Target, the 30S ribosome-binding factor RbfA from Helicobacter: MQSRVIQQKREAFLKEIINEVFSSLHNEELNTLEIVDVRCSRGKYSAKIFIEASRLSKTQKQNIQKEFKRAKPFIQSSILHASKWFNAPKLILCFDSALQRQNKLDMIFAQISSERDDKGIA

Starting binder, a 66-residue minibinder: SPSPRLSRRELFIRLIQAFAAGKEEEARRLLRANGFNDKEAERFPEAYRREPAAFERLYRLLQAEQ

Modelled complex:
């Protein structure tokens, strides 16, 4: 319970910092991204940055990843200074679209389905 | 028949809310009211308890789409 609360506060803090850093970038492919959520590892080794991607094409996502990779050292340095953490986390950009969320919903409900049990005795 | 059938999205949102409130029986009733049999209604709590952070993340992301 307390560990989850501390982790949630850490992630909320990091999300605010990451929003600030991204919005300050001169790169329009990065500074317009909508950050939906941020999840960091328990040791703050890594942070996953979840980007709203419903209106992004495959080509746009690839280009955003390319621009992010190029800008990553600057972004990490900016996060480090703003957060005052000892180390900058490894940053992983994750695209999260309405389609991907729907697919995850479908997978969860498929996971509990008994229809496969009835047919998949083999 | 009383209430309209919930979408999978709305059902999931209500299920997570019920589990967060400790109302597992209400969650099972919601599942049965929305086309899930008794076996499936028991599997959802088990799946949730196995990966609660992942389920709660999906919940937050779905709510953020509003």
């Amino acid at each position: 319970m307390q560990s989850r609360v501390i982790q949630q506060k850490r992630e909320a803090f990091l999300k605010e910092i990451i929003n600030e850093v991204f919005s300050s970038l001169h790169n329009e492919e990065l500074n317009t991204l909508e950050i939906v959520d941020v999840r960091c590892s328990r040791g703050k080794y890594s942070a996953k940055i979840f980007i709203e991607a419903s209106r992004l094409s495959k080509t746009q996502k690839q280009n955003i990843q390319k621009e992010f990779k190029r800008a990553k050292p600057f972004i990490q340095s900016s996060i480090l200074h703003a957060s005052k953490w000892f180390n900058a986390p490894k940053l992983i950009l994750c695209f999260d679209s309405a389609l991907q969320r729907q697919n995850k919903l479908d997978m969860i409900f498929a996971q509990i389905s008994s229809e496969r049990d009835d047919k998949g005795i083999a | 028949s009383p209430s309209p059938r919930l979408s999978r999205r709305e059902l999931f949102i209500r299920l997570i809310q019920a589990f967060a409130a400790g109302k597992e029986e209400e969650a099972r009733r919601l599942l049965r009211a929305n086309g899930f049999n008794d076996k499936e209604a028991e599997r959802f709590p088990e799946a949730y308890r196995r990966e609660p952070a992942a389920f709660e993340r999906l919940y937050r992301l779905l709510q953020a789409e509003q």

The site centres on a target helix carrying R101, K104, L105, I108, F109 and I112. The binder's helix 1, F36 and F44 gather around the target's F109, while its helix 3 reaches the target's following loop at S113, S114 and D117. The binder's helix 4 lies along the target helix and extends to V36, D37, R39 and D96 on the target's strands.

All structures and binding effects here are computed predictions, not measurements. Each mutant changes the binder and is compared with the running best, initially the starting design.

## E40Q and L58D

The binder's E40, in helix 3, rests against the target's S113 and S114 and hydrogen-bonds to S114. Its L58, in helix 4, lies against the target's R101, K104 and L105.

Here's the deal with this mutant: it is predicted to bind worse. No reliable pose emerges, so the new contacts are unknown. Aspartate probably suits leucine's greasy seat poorly, and glutamine gives up the charge that strengthens glutamate's hydrogen bonds.

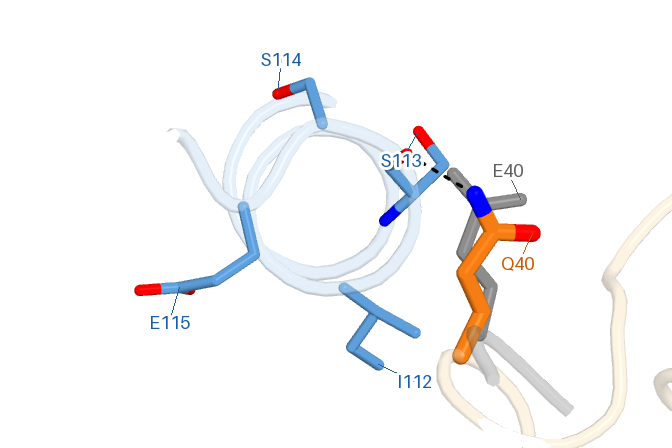
E40Q beside target I112 to E115, with the old side chain gray, the new one orange and target residues blue. These views use one predicted model apiece and draw its polar contacts as dashes; only those that persist from model to model count as bonds in the text.

## E40P and L58K

The same binder positions change: E40, partner of the target's S114, and L58, neighbour of its L105.

Modelled with the target, this mutant seems a weaker binder, and its placement is uncertain. Proline cannot offer side-chain hydrogen bonds and may strain helix 3, while lysine would bring positive charge toward the target's R101 and K104.

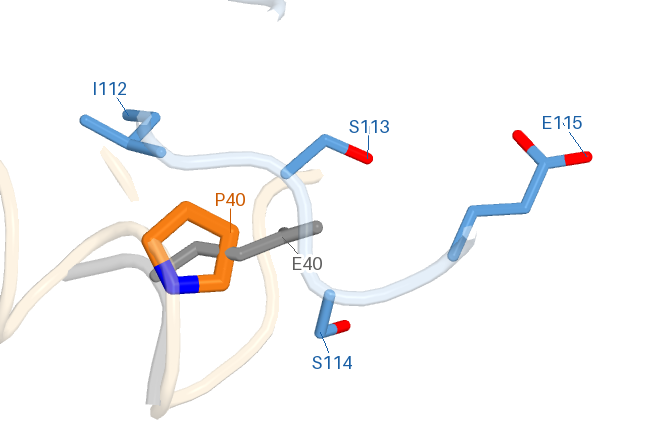
E40P laid onto the earlier design's pose, beside target I112 to E115.

## L11F and F44K

The binder's L11, in helix 1, touches the target's F109. Its F44, in helix 3, touches both F109 and I112.

Following these mutations, predicted binding is far weaker, with no dependable pose. A likely cause is lysine's charge entering a hydrophobic cluster, although the bulkier F11 could also crowd it.

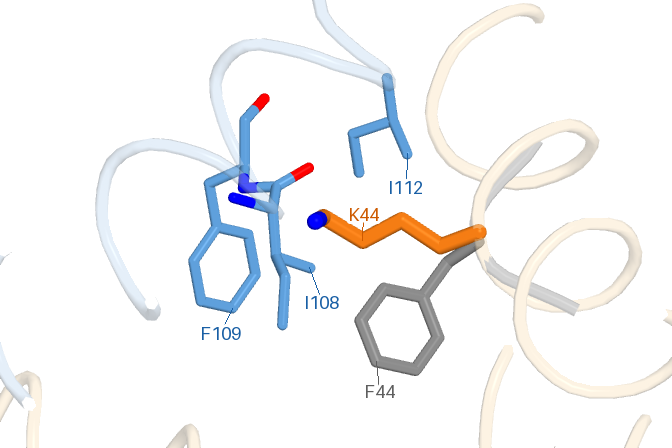
F44K laid onto the earlier design's pose, near target I108, F109 and I112.

## R8H and R57W

The binder's R8, in helix 1, leans on the target's F109. Its R57, in helix 4, forms a salt bridge with the target's D37 but sits near the like-charged R39.

Think of this pair as a predicted downgrade to binding. The model cannot place it confidently. Histidine may lack the reach needed at position 8, and tryptophan may be too bulky for the polar patch facing 57.

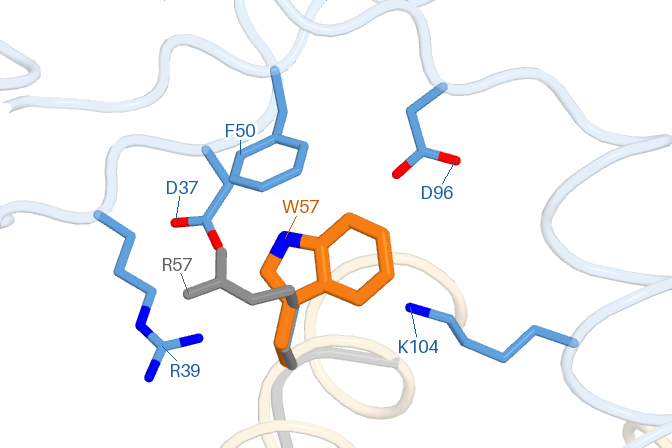
R57W laid onto the earlier design's pose, among target D37, R39, F50, D96 and K104.

## R8I and L58E

Here the binder changes R8, which contacts the target's F109, and L58, which contacts its R101, K104 and L105.

For this mutant, computed binding is diminished and the pose unresolved. Glutamate might seem a match for the nearby positive charges, but leucine probably exploits the hydrocarbon stems of those side chains. Losing arginine's reach at 8 may contribute too.

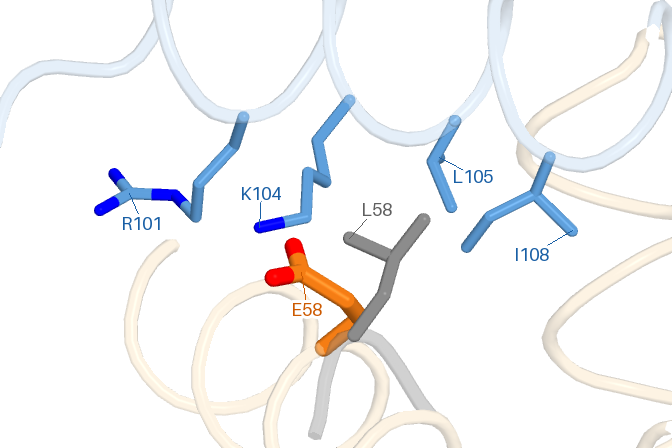
L58E beside target R101, K104, L105 and I108.

## L15Y and E40Y

The binder's L15, in helix 1, touches the target's F109, while its E40 hydrogen-bonds to the side chain and backbone of the target's S114.

Should both become tyrosine, recognition of the target is expected to deteriorate. Without a trustworthy pose we can only infer why: a large ring may crowd F109 or fail to reproduce glutamate's bonds.

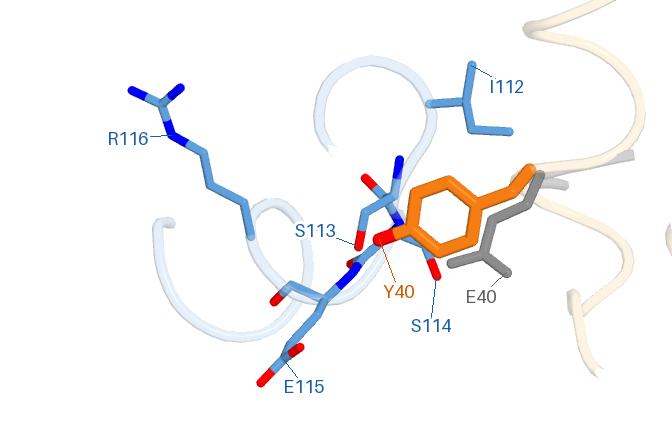
E40Y laid onto the earlier design's pose, beside target I112 to R116.

## N37S and E46N

The binder's loop residue N37 hydrogen-bonds to the target's S114. Its E46, in helix 3, has no stable target contact.

The deal here is that predicted binding stays about the same, so the running best stands. Neither new residue holds a target contact, and the binder's E40 and R43 lose a little of their grip on the target loop. The N37 bond appears dispensable.

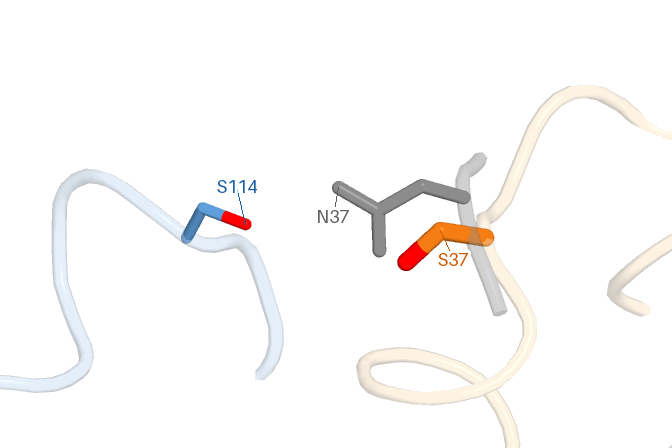
N37S near target S114.

## E56Y and L61Y

In helix 4, the binder's E56 forms a salt bridge with the target's R4, and its L61 sits against the target's V36, D96 and R101.

In the modelled complex, this mutant seems no different as a binder, and it is not kept. Y56 loses the salt bridge. Y61 retains leucine's contacts and adds a hydrogen bond to the target's D96, while the binder's L62 leaves R101. These changes may cancel, or each may matter little.

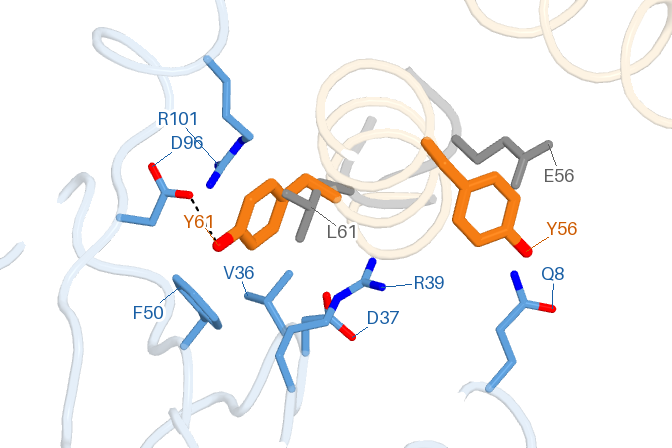
L61Y and E56Y with target Q8, V36, D37, R39, F50, D96 and R101.

## R43M and L58T

The binder's R43, in helix 3, rests on the target's I112, hydrogen-bonds to the backbone of I112 and S113, and pairs with D117. Its L58 lies against the target's R101, K104 and L105.

With both replaced, the binder is predicted to bind more weakly and has no convincing pose. Methionine cannot reproduce arginine's polar bonds, and the small, polar threonine probably covers less of the target helix than leucine.

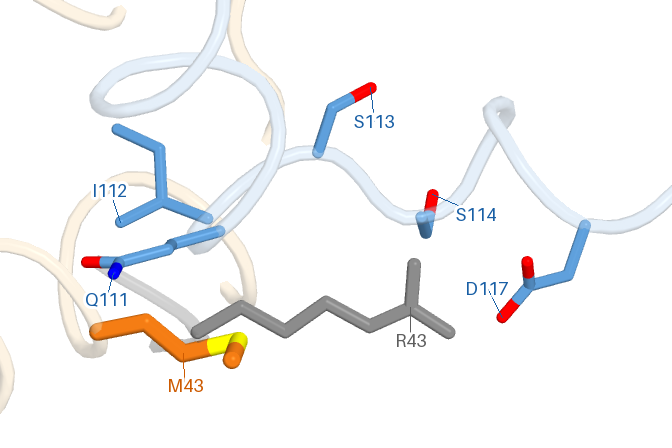
R43M beside target Q111 to S114 and D117.

## R8Q and L15M

Both R8 and L15 reach from the binder's helix 1 to the target's F109.

Count this pair as a downgrade in predicted binding, with the pose left in doubt. Methionine is a mild substitute for leucine, so suspicion falls on losing arginine's length and charge, though the mutations are not tested separately.

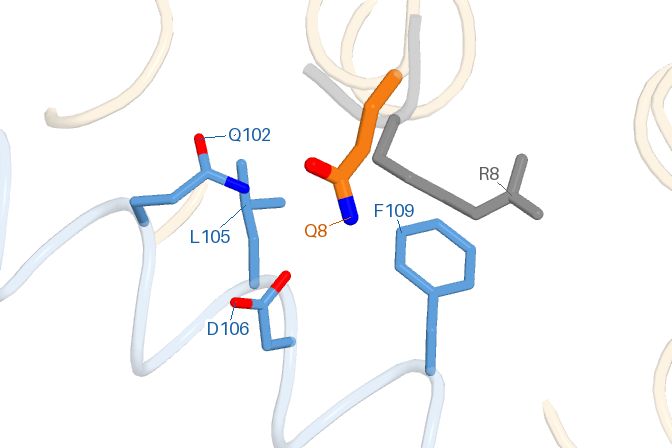
R8Q laid onto the earlier design's pose, near target Q102, L105, D106 and F109.

## E40K and L58K

Lysine replaces both the binder's E40, bonded to the target's S114, and its L58, seated against the target's R101, K104 and L105.

This mutant's modelled binding is diminished, again without a credible pose. Lysine cannot accept hydrogen bonds as glutamate does, and at 58 it probably trades hydrophobic packing for repulsion.

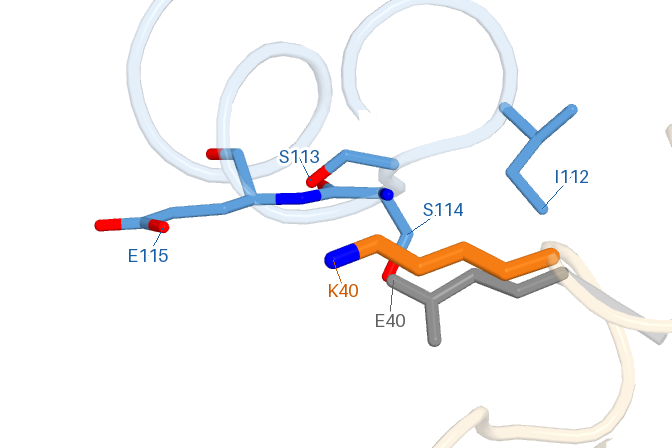
E40K laid onto the earlier design's pose, beside target I112 to E115.

## R9K and F36Y

The binder's R9, in helix 1, only grazes the target's Q102 and L105. Its loop residue F36 lies against the target's F109 and I112.

Make these mutations and recognition is predicted to improve, so this becomes the running best. K9 brushes the target's L105, and Y36 keeps F109 but leaves I112. The binder's R8 gains contact with L105, while its L15 leaves F109 and its L61 leaves D96. These shifts do not clearly explain the gain, but both mutations carry forward.

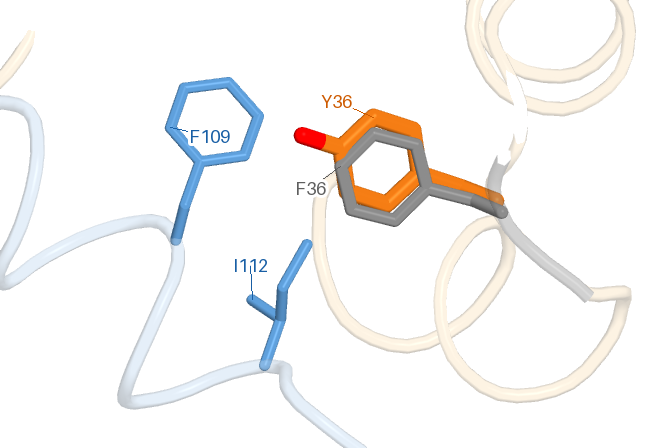
F36Y beside target F109 and I112.

## I16L and E56F

The binder's I16, in helix 1, makes no lasting target contact. Its E56 pairs with the target's R4 and now also hydrogen-bonds to Q8.

Here's how it comes out: predicted binding is about the same, and the running best stays. Neither L16 nor F56 engages the target steadily. As with E56Y, losing the salt bridge seems to cost little, perhaps because exposed charges are already well served by water.

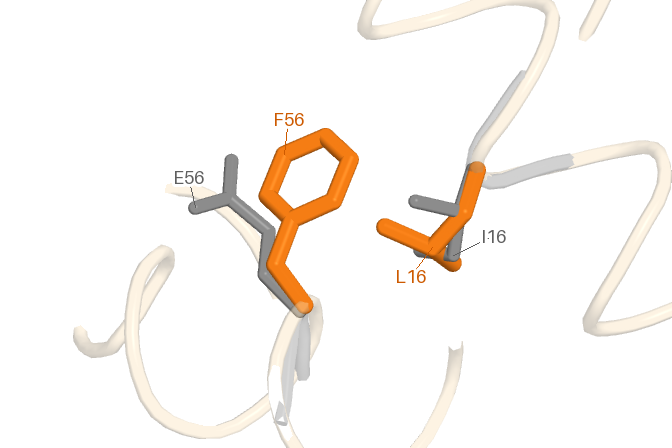
E56F and I16L, with the old binder laid onto the new pose and no target residue close enough to draw.

## R57H and L61G

In the running best, the binder's R57 presses on the target's R39 and F50, putting two positive charges close together. Its L61 touches the target's V36 and R101.

Modelled in complex, this mutant seems a far stronger binder and becomes the running best, carrying both mutations forward. H57 fits against the target's D37, R39 and F50 and hydrogen-bonds to D37 and D96. G61 scarcely reaches the target's R101, and the binder's E65 gains contact with A98.

A compact, largely neutral histidine plausibly serves both aspartates while easing repulsion from R39. Glycine may let the helix settle closer, but its share of the gain is unknown.

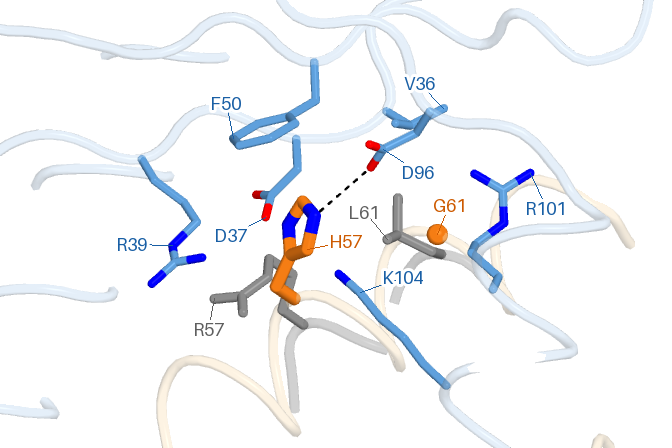
R57H and L61G among target V36, D37, R39, F50, D96, R101 and K104.

## R60T and A64P

In helix 4, the binder's R60 rests on the target's D37 and forms a salt bridge with it. Its A64 skims the target's E34 and V36.

Following these mutations, computed binding is far weaker. T60 touches D37 without the salt bridge, and P64 holds no contact. The binder's G61 gains a backbone hydrogen bond to the target's R101, but H57 leaves R39, and E65 loses its packing on A98 and R101 and approaches the like-charged E34. Proline may distort the helix end, compounding the lost charge pair.

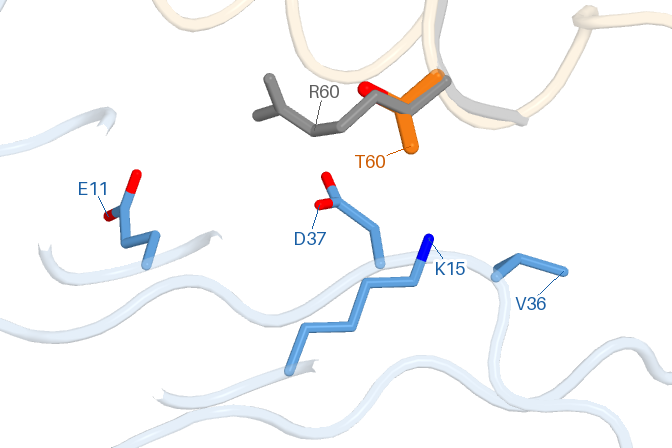
R60T near target E11, K15, V36 and D37.

## A47G and R60K

The binder's A47, in helix 3, lightly touches the target's Q111 and I112, and its R60 pairs with the target's D37.

Think of this pair as neutral for predicted binding; it is not carried forward. G47 makes no stable contact, and contacts shift around the target's helix and loop, with gains and losses. K60 keeps both the packing and the salt bridge, suggesting that either long, positive side chain serves.

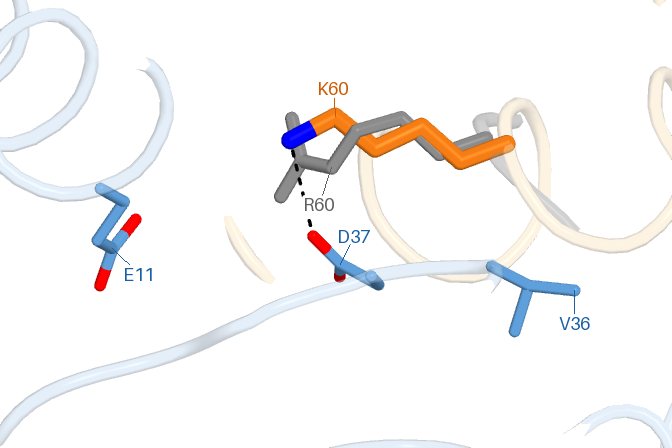
R60K near target E11, V36 and D37.

## R43S and P52W

The binder's R43 bonds to the target's I112 and S113 backbone and to D117. Its P52, in helix 4, touches the target's R4.

For this mutant, predicted binding is diminished. W52 touches the target's R4 and Q8, while S43 keeps only the packing on I112. The binder's N37, K39 and E40 also lose bonds to the target's S114 or D117. New bonds, from its E40 to the target's R116 and its Y48 to R4, apparently do not compensate. As with R43M, the loop probably misses arginine's polar tip.

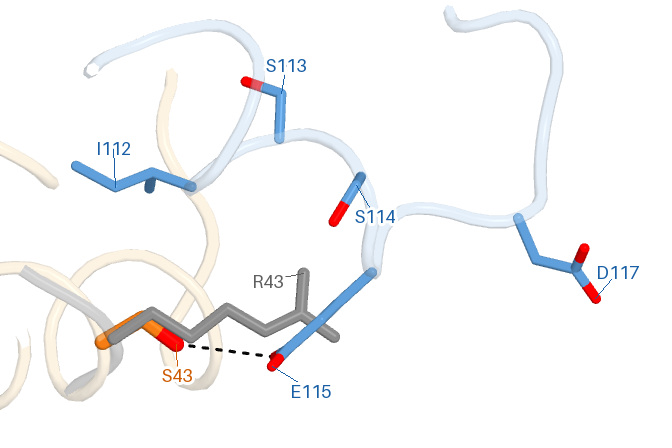
R43S beside target I112 to E115 and D117.

## N37S and H57S

The binder's N37 hydrogen-bonds to the target's S114. Its H57 bonds to the target's D37 and D96 and nestles against R39 and F50.

Should both become serine, recognition is predicted to deteriorate sharply. S37 loses its bond, and S57 touches only R39. The binder's K39 and E40 also lose bonds to the target's D117 and S114, despite small gains nearby. Since N37S was tolerated in an earlier mutant, H57S is the likelier cause: serine seems too short to span the aspartates.

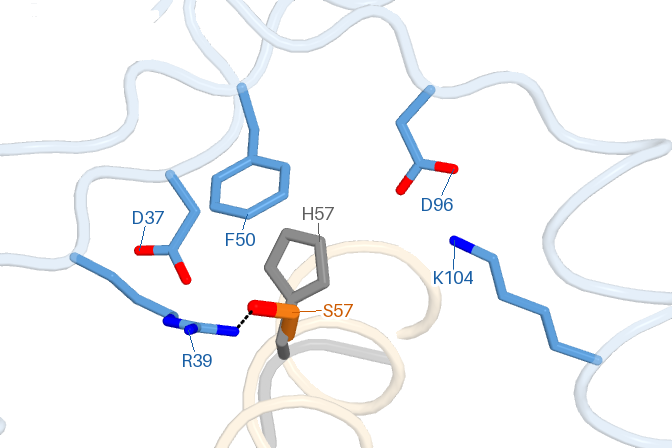
H57S among target D37, R39, F50, D96 and K104.

## R8Q and F44Y

In the running best, the binder's R8 lies on the target's L105 and F109 and forms a salt bridge with D106. Its F44 sits against the target's I108 and I112.

The deal with this mutant is that it is predicted to bind far worse. The new glutamine has no steady contact, Y44 shifts to the target's F109, and the binder's F12 leaves I108. Its R60 also nears the target's like-charged R39. Losing arginine and adding a hydroxyl to the hydrophobic cluster could both contribute.

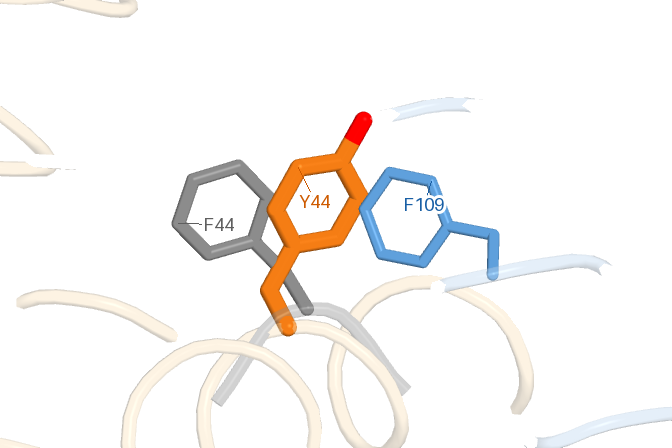
F44Y near target F109, with the old binder laid onto the new pose.

## The overall best

The best design carries R9K, F36Y, R57H and L61G. It is predicted to bind far better than the start, with a confidently modelled interface.

Its sequence: SPSPRLSRKELFIRLIQAFAAGKEEEARRLLRANGYNDKEAERFPEAYRREPAAFEHLYRGLQAEQ

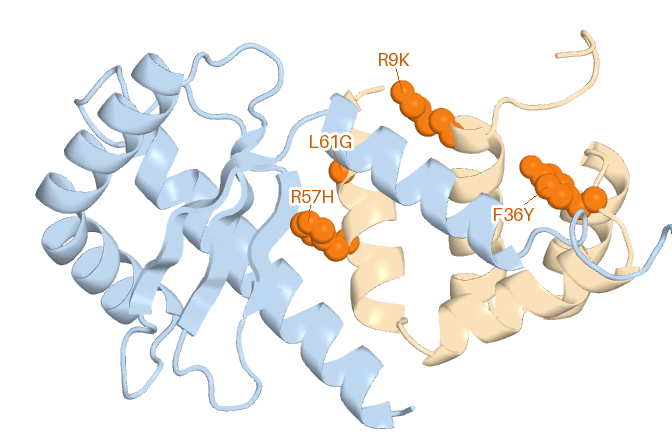
The final complex, with the target pale blue, the binder pale orange and side chains that differ from the start as orange spheres.

Because the mutations came in pairs, lessons about single positions are inferences. Against the target's L105, I108, F109 and I112, the predictions favor a hydrophobic surface from the binder's L11, F12, Y36, F44, F55 and L58, edged by R8 reaching to the target's D106. For the target's loop, they favor glutamate at binder position 40 and arginine at 43, supplying hydrogen bonds and a salt bridge to D117.

On the target's strands, they favor histidine at binder position 57, between D37 and D96, with glycine accompanying it at 61 and arginine or lysine at 60. Binder positions 37 and 56 look forgiving. The predictions argue against charged or polar replacements at 44 and 58, giving up R8, E40 or R43, a very small or very bulky side chain at 57, and probably proline at 40 or 64.